# Nanobody Recognition of an Hpt Domain-Containing Protein

The target is an Hpt domain-containing protein from *Eisenbergiella tayi*.

Target sequence: MKFLKMVLKDTSFKDLCDAMEEQDYEKAFRAVHTLKGVLLNLGLTVQGRYAAALTEALRGRQENEEIKPLFTQLVSSYGEMCSAIKELAETSETGGIQNG

Starting nanobody, numbered sequentially along the chain: QVQLQESGGGLVQPGGSLRLSCSASGSTSGIRSMGWYRQALGKQRELVANITNGRYIYYIDSVKGRFTISRDNAKNMVYLQMNSLKPEDTAVYFCNALMFLGPYSGLVDIYWGQGTQVTVSS

This is the structural model for those sequences.
């Protein structure tokens, strides 16, 4: 419940995506740095490691060869996390009515 | 609920060209970005190219100058023109779409197509 509530309200992933669209690497660094903290505090180690790697790639605030591959890995991992969260929420809402 | 359908894969000789197409259907108005990923046998799925509603385009370095992503908003289509193909481009290519779930700022949906095989054989 605490896990789900924090993820649902966090804007740092969206902010990262917006910043990458704008090619604003200062904003991207700030967003992914925040996202890293959120993910690690929630015990999401895989997603947190991708966010940490991207944080380091963005530390210089300019384009390099590591940024887009790391961003892609983070996006994919984050999306898998979101799919799992939605499946758990759907199961809780419908499956919680079953006689157990 | 978005369905994605890829087409255009096939067998081609090195140096050849292919054009992949992806059509999106269903509740497409919320799609933020569409892109192409690929997965070679035994490897993790990796980004190839991505295009956002804001028209920002991302490529991995290994395809820059060879691949071109484009989008036809009227048809809800995204394309990947692949030129100067190399054996290392051999993979299953997946179209994807990313959308934010409106009331939940931290949640996204990522939709994937079934994939289309691209084989570059010398």
């Amino acid at each position: 419940m605490k896990f789900l509530k924090m993820v649902l309200k966090d804007t740092s992933f969206k902010d990262l995506c917006d910043a990458m669209e704008e090619q604003d690497y200062e904003k991207a660094f700030r967003a992914v740095h925040t996202l890293k903290g959120v993910l690690l505090n929630l015990g999401l180690t895989v997603q947190g490691r991708y966010a940490a790697a991207l944080t380091e790639a963005l530390r210089g605030r300019q384009e390099n060869e590591e940024i887009k591959p790391l961003f892609t890995q983070l996006v994919s991992s984050y999306g898998e996390m979101c799919s799992a969260i939605k499946e758990l929420a759907e199961t809780s809402e419908t499956g919680g009515i079953q006689n157990g | 609920q978005v369905q994605l359908q890829e087409s255009g894969g096939g067998l081609v000789q090195p140096g050849g060209s292919l054009r992949l197409s992806c059509s999106a259907s269903g509740s497409t108005s919320g799609i933020r970005s569409m892109g192409w990923y690929r997965q070679a046998l035994g490897k993790q799925r990796e980004l190839v190219a991505n295009i956002t509603n804001g028209r920002y385009i991302y490529y991995i370095d290994s395809v820059k100058g060879r691949f071109t992503i484009s989008r036809d908003n009227a048809k809800n289509m995204v394309y990947l023109q692949m030129n100067s193909l190399k054996p290392e481009d051999t993979a299953v290519y997946f179209c994807n779409a990313l959308m934010f779930l409106g009331p939940y700022s931290g949640l996204v949906d990522i939709y994937w197509g079934q994939g289309t095989q691209v084989t570059v054989s010398s």

All structures and binding effects described here are computed predictions rather than measurements.

## Step 1: Positions 52, 100 and 105

Changing the binder's threonine 52 to arginine, phenylalanine 100 to glutamate and serine 105 to tyrosine is expected to reduce affinity. In the starting design, Thr52 in CDR2 rests against the target's Glu21. In CDR3, Phe100 covers the target's Phe13, Lys14 and Cys17, while Ser105 hydrogen-bonds to the backbone of its Leu8 and Asp10. The variant cannot be placed reliably. A charge on the largely nonpolar patch under Phe100 may be costly, but the edits are not separated.

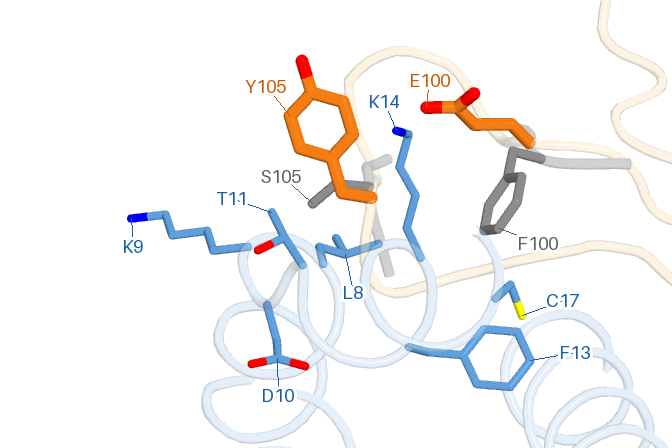
Serine 105 to tyrosine and phenylalanine 100 to glutamate near target Leu8, Asp10, Phe13, Lys14 and Cys17, with old side chains gray, new ones orange and target residues blue. Only one of the repeated predictions is pictured each time, with dashes for its possible hydrogen bonds; a bond that most other predictions lack is treated as absent in the text.

## Step 2: Position 105

Serine 105 to tyrosine alone is expected to leave affinity about the same. The serine's hydrogen bonds give way to contact with the target's Leu8, and the binder's Leu101 leaves target Lys86. This tolerance points to position 52 or 100 as the source of the loss in step 1. The starting design remains the running best.

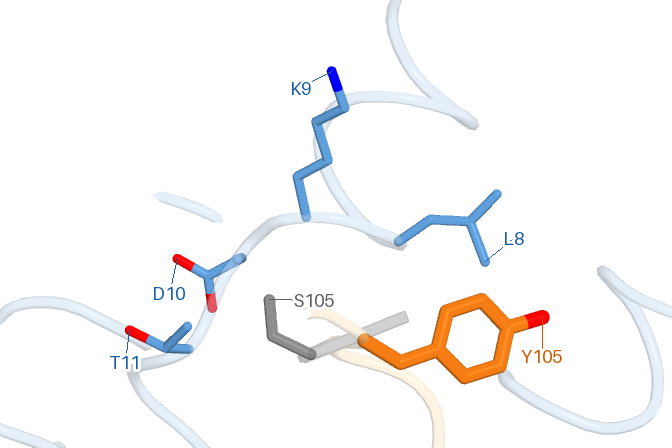
Serine 105 to tyrosine beside target Leu8, Lys9, Asp10 and Thr11.

## Step 3: Positions 52, 98 and 100

With threonine 52 to lysine, leucine 98 to valine and phenylalanine 100 to valine, the nanobody is expected to be a much weaker binder. Leu98, in CDR3, originally just grazes the target's Val75. No dependable pose emerges to explain the loss, although the small residue beside target Glu21 and the ring over target Phe13 are again replaced together.

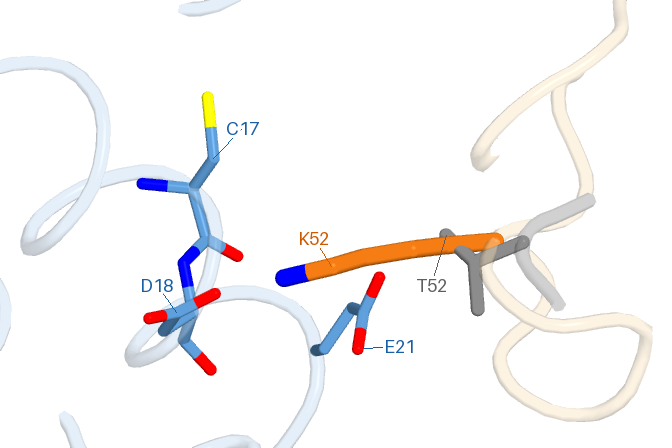
Threonine 52 to lysine, with the variant laid onto the earlier pose near target Cys17, Asp18 and Glu21.

## Step 4: Positions 32, 56 and 108

Arginine 32 to tryptophan, tyrosine 56 to lysine and valine 108 to methionine together bring no clear change in expected affinity. Arg32, in CDR1, forms salt bridges with the target's Asp18 and Glu21 but sits near its like-charged Lys14. In a shifted pose, Trp32 instead lies against target Cys17, Phe71 and Val75.

Lys56, in CDR2, keeps the tyrosine's contact with target Glu21 and adds Gln23. Met108, in CDR3, retains target Phe13 but gives up the valine's contacts with Tyr78, Cys82 and Lys86. Gains and losses may cancel, and the edits are not kept.

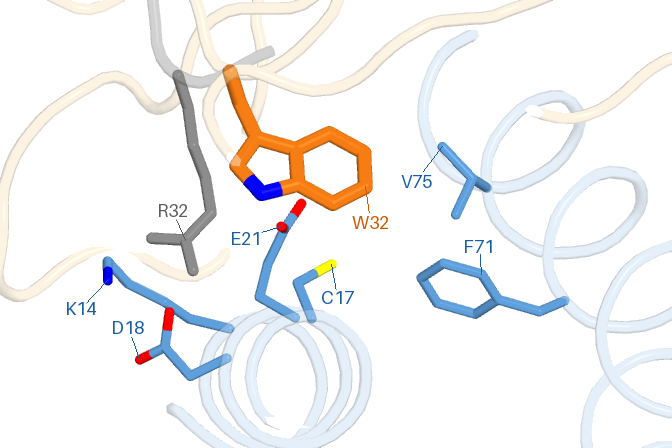
Arginine 32 to tryptophan among target Lys14, Cys17, Asp18, Glu21, Phe71 and Val75.

## Step 5: Positions 58, 101 and 105

Affinity is expected to hold roughly steady after tyrosine 58 to phenylalanine, leucine 101 to tyrosine and serine 105 to alanine. The pose shifts, moving CDR2 residue 58 from the target's Lys68 to its Pro69 and Thr72. Tyr101, in CDR3, finds no lasting partner in place of target Lys86. Ala105 makes backbone hydrogen bonds with target Leu8 and Asp10, which need no serine hydroxyl, and touches Tyr78. The running best is unchanged.

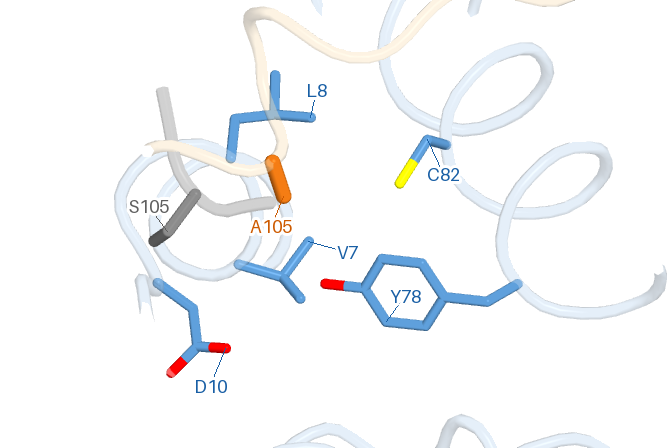
Serine 105 to alanine, with the old binder laid onto the new pose near target Val7, Leu8, Asp10, Tyr78 and Cys82.

## Step 6: Position 105

Serine 105 to arginine is expected to give a binder of similar strength, and is not kept. The arginine leans against the target's Thr11 in place of the serine's hydrogen bonds. Since small, aromatic and charged residues are all tolerated, this position probably contributes little through its side chain.

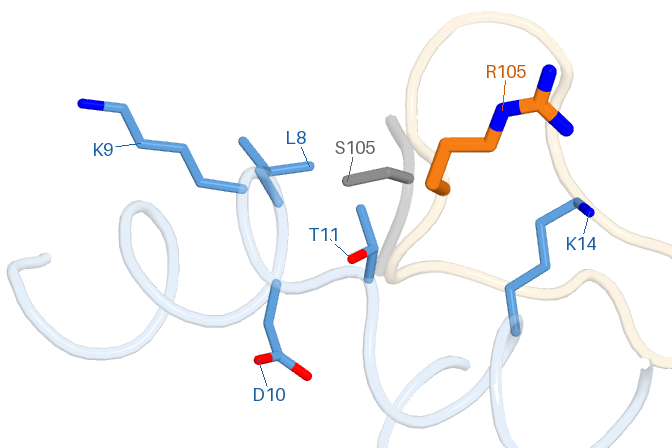
Serine 105 to arginine near target Leu8, Lys9, Asp10, Thr11 and Lys14.

## Step 7: Positions 32, 104 and 108

A weaker binder is expected from arginine 32 to serine, tyrosine 104 to phenylalanine and valine 108 to alanine. Tyr104, in CDR3, previously touches the target's Leu8, and the variant's placement is uncertain. Serine cannot replace the arginine's salt bridges, and alanine offers less surface to target Phe13, Tyr78 and Cys82. Either loss could matter, but neither is isolated.

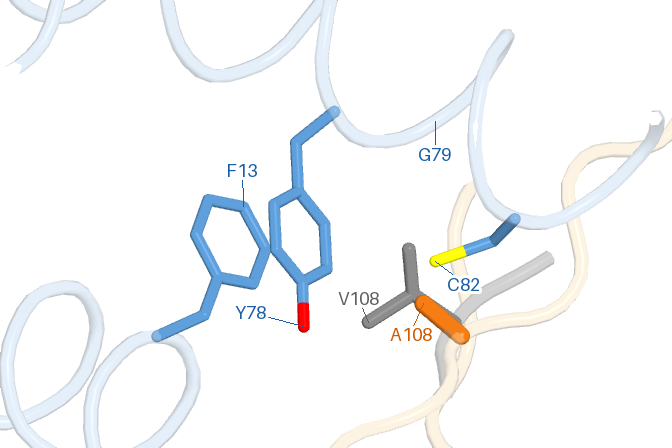
Valine 108 to alanine facing target Phe13, Tyr78, Gly79 and Cys82.

## Step 8: Position 110

Isoleucine 110 to threonine is expected to enhance affinity. This CDR3 isoleucine contacts the target's Val75 and Gly79. Threonine keeps Gly79 and hydrogen-bonds to target Ser83, suggesting that a branched side chain with a hydroxyl suits this partly polar helix face. Elsewhere, the binder's Asn50 gains hydrogen bonds to target Thr72 and Ser76, and its Tyr56 bonds to the backbone of target Met20. This design becomes the running best.

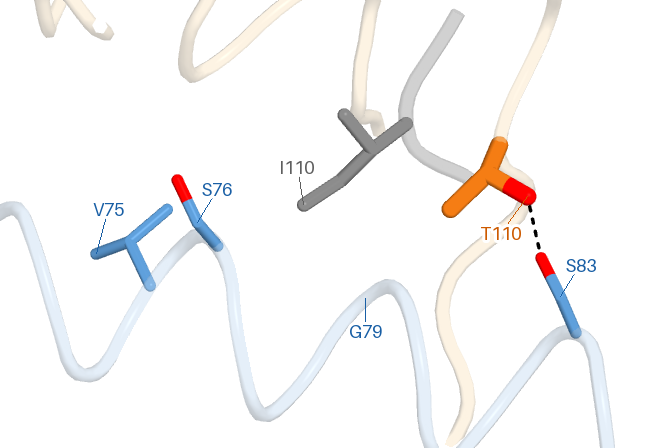
Isoleucine 110 to threonine beside target Val75, Ser76, Gly79 and Ser83.

## Step 9: Position 103

Proline 103 to glutamate is expected to reduce affinity. The CDR3 proline only brushes the target's Lys14, and the glutamate makes no persistent contact. Farther away, the framework residues Tyr37 and Leu47 lose their hold on target Glu80 and Ser76, respectively. The local contacts do not explain the loss; removing the rigid proline may change how this version of the loop seats the binder.

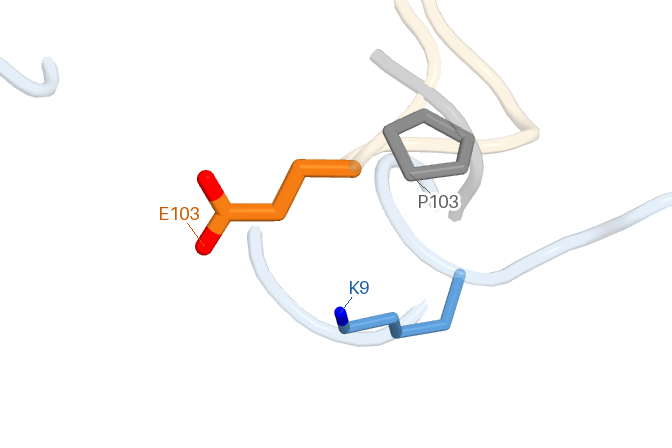
Proline 103 to glutamate, with the old binder laid onto the new pose near target Lys9.

## Step 10: Position 100

Phenylalanine 100 to tyrosine is expected to make a weaker binder. The ring keeps the target's Lys14 but loses Phe13 and Cys17, and some framework contacts also disappear. The added hydroxyl probably fits this nonpolar patch poorly. Sensitivity to so small an edit suggests that replacing Phe100 also contributes to the losses in steps 1 and 3.

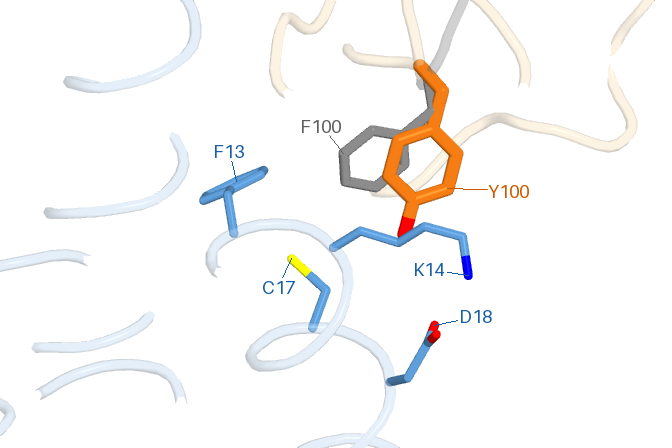
Phenylalanine 100 to tyrosine near target Phe13, Lys14, Cys17 and Asp18.

## Step 11: Positions 32, 54 and 107

Together, arginine 32 to leucine, glycine 54 to lysine and leucine 107 to glycine are expected to enhance affinity. Leu32 gives up the salt bridges, escapes the like charge of target Lys14 and settles against target Phe13 and Cys17. In CDR2, where Gly54 hardly reaches the target's Glu21, Lys54 lies against it and hydrogen-bonds to it through the backbone. The binder's Thr52 side chain and the backbone of Asn53 and Arg55 also bond to that glutamate.

In CDR3, Gly107 surrenders the leucine's packing against target Val7, Leu8 and Cys82. The new nonpolar contact and the bonds around Glu21 plausibly outweigh this, though no single edit can be credited. All three pass into the running best.

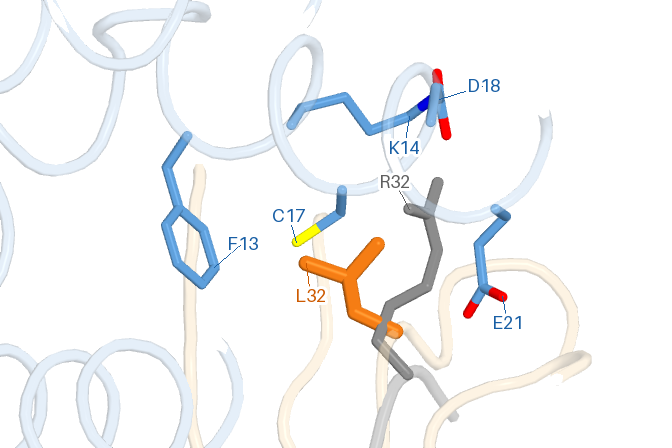
Arginine 32 to leucine among target Phe13, Lys14, Cys17, Asp18 and Glu21.

## Step 12: Position 33

A stronger binder is expected from serine 33 to alanine, and the edit is carried forward. Both residues at this CDR1 position make only glancing contact with the target's Val75, so the contacts do not explain the gain. Removing a hydroxyl near a nonpolar surface may help.

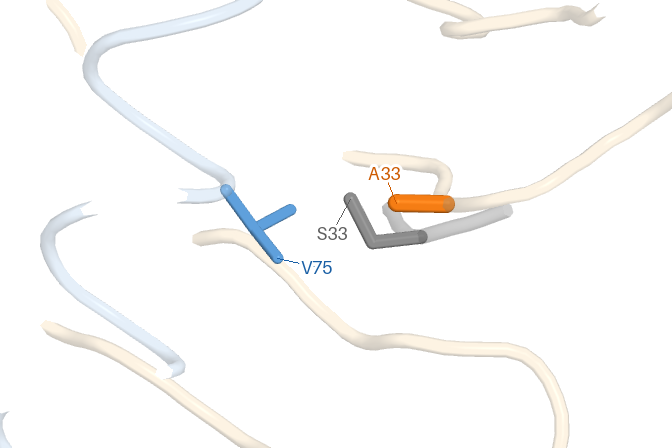
Serine 33 to alanine near target Val75.

## Step 13: Positions 99, 105 and 108

Methionine 99 to leucine, serine 105 to proline and valine 108 to leucine, all in CDR3, leave expected affinity essentially unchanged. Neither residue at position 99 holds a contact with the target. Ser105 has no stable partner in the running best, whereas the backbone of Pro105 bonds to target Lys9. Leu108 preserves the valine's backbone hydrogen bond with target Leu8 and its contacts with Tyr78 and Cys82, adding packing against Leu8 and Phe13. The binder's Thr110, however, loses target Gly79. The edits are not kept.

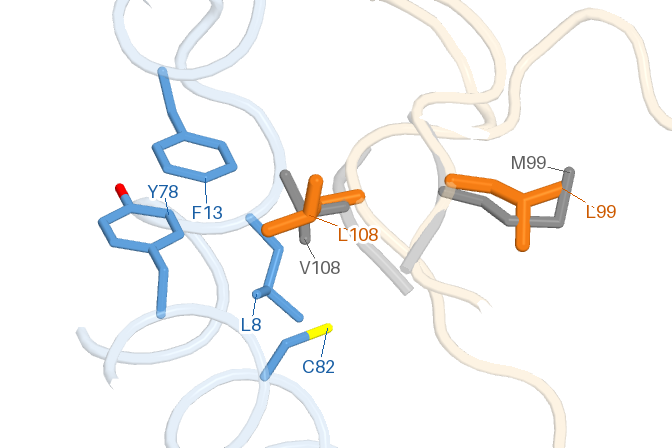
Valine 108 to leucine and methionine 99 to leucine, with target Leu8, Phe13, Tyr78 and Cys82.

## Step 14: Positions 102, 105 and 108

Glycine 102 to glutamate, serine 105 to proline and valine 108 to leucine are expected to yield a binder comparable to the running best, which stays in place. Pro105 and Leu108 behave as in step 13. Gly102, in CDR3, has no lasting contact, and the glutamate only skims the target's Lys14, apparently too loosely to profit from the opposite charge.

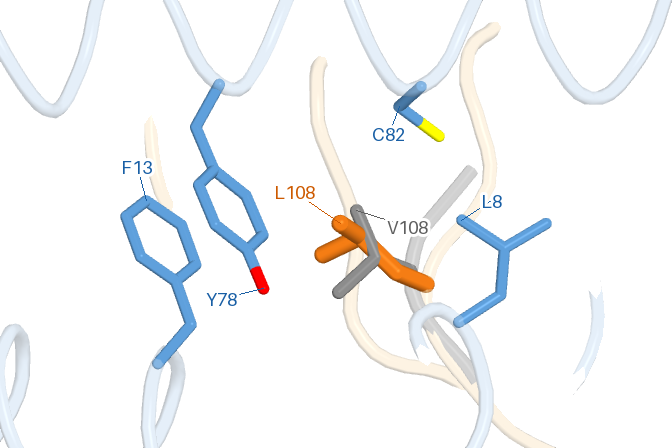
Valine 108 to leucine facing target Leu8, Phe13, Tyr78 and Cys82.

## Step 15: Position 108

On its own, valine 108 to leucine is expected to have no appreciable effect on affinity, and is not adopted. Leucine again extends to the target's Leu8 and Phe13, this time without Thr110 losing target Gly79. Valine seems to fill this hydrophobic site adequately, so extra contact need not improve predicted binding.

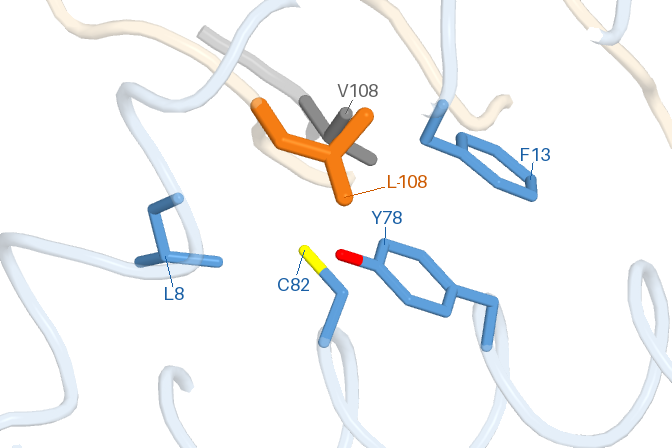
Valine 108 to leucine against target Leu8, Phe13, Tyr78 and Cys82.

## Step 16: Positions 103, 105 and 108

Expected affinity stays near that of the running best with proline 103 to glutamate, serine 105 to proline and valine 108 to leucine. Glu103 loses the proline's contact with target Thr11, while Pro105 and Leu108 repeat their earlier interactions. The penalty of step 9 does not recur, perhaps because the loop now contains Gly107 and another proline. The edits are not carried forward.

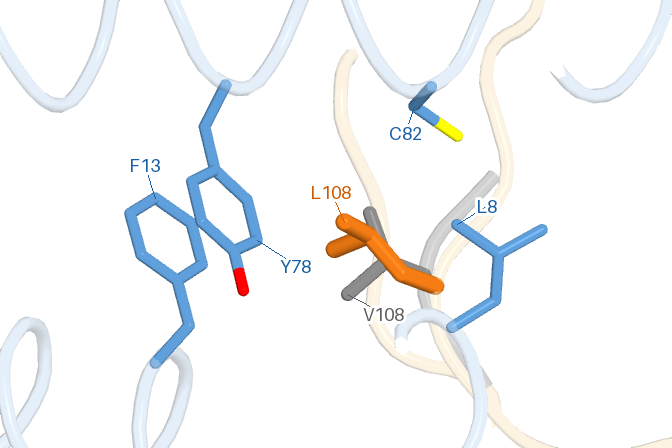
Valine 108 to leucine beside target Leu8, Phe13, Tyr78 and Cys82.

## Step 17: Positions 52, 56 and 100

Threonine 52 to asparagine, tyrosine 56 to methionine and phenylalanine 100 to glutamine are expected to reduce affinity sharply. In the running best, Thr52 hydrogen-bonds to the target's Glu21, and Phe100 rests on its Thr11 and Lys14. Tyr56 bonds to the backbone of target Met20 and nestles among Met20, Glu21, Lys68, Phe71 and Thr72. The variant has no reliable pose. Losing both rings while disturbing the Glu21 site is a likely cause, but the individual costs are unknown.

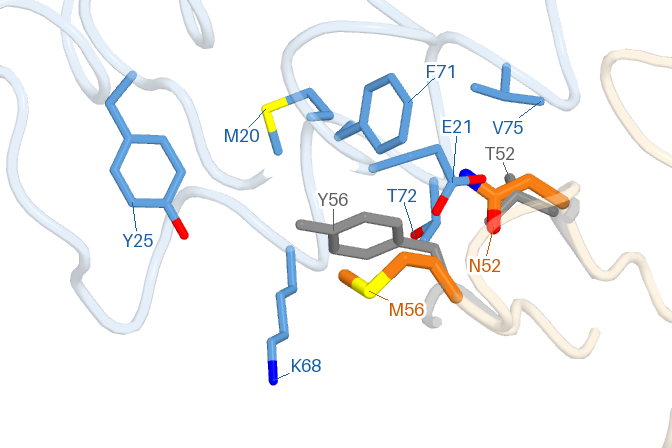
Tyrosine 56 to methionine and threonine 52 to asparagine, with the variant laid onto the earlier pose near target Met20, Glu21, Lys68, Phe71 and Thr72.

## The best design and what the target favors

The design from step 12 is the best overall. It carries arginine 32 to leucine, serine 33 to alanine, glycine 54 to lysine, leucine 107 to glycine and isoleucine 110 to threonine. Its interface is predicted with confidence, and it is expected to be a much stronger binder than the starting nanobody.

Final sequence: QVQLQESGGGLVQPGGSLRLSCSASGSTSGILAMGWYRQALGKQRELVANITNKRYIYYIDSVKGRFTISRDNAKNMVYLQMNSLKPEDTAVYFCNALMFLGPYSGGVDTYWGQGTQVTVSS

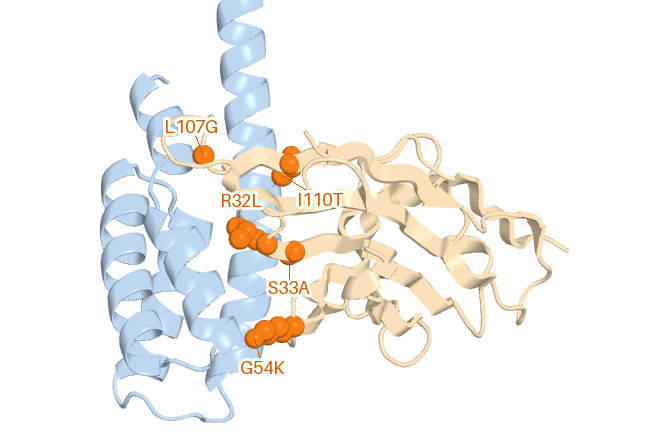
The final complex, with the target pale blue, the binder pale orange and side chains that differ from the start as orange spheres.

The predictions favor hydrogen-bond donors around the target's Glu21, supplied by Thr52 and the backbone of binder residues 53 to 55. Next to them, the binder's Tyr56 offers a broad ring with a polar tip to the surface around target Met20 and Phe71. The patch around target Phe13, Lys14 and Cys17 suits nonpolar side chains, here the binder's Leu32, Leu98 and Phe100, and alanine is preferred to serine at binder position 33.

Along the target helix from Tyr78 to Lys86, the modelled interface uses valine or leucine at binder position 108 against Tyr78 and Cys82, aspartate at 109 for a salt bridge with Lys86, and threonine at 110 for a hydrogen bond with Ser83. Binder position 105 accepts varied side chains without gain.

The predictions argue most consistently against replacing the binder's Phe100, even with tyrosine. They also suggest caution with shrinking residue 108 or replacing Thr52, both tested only alongside other edits, and with glutamate at 103, which brings no benefit in either setting.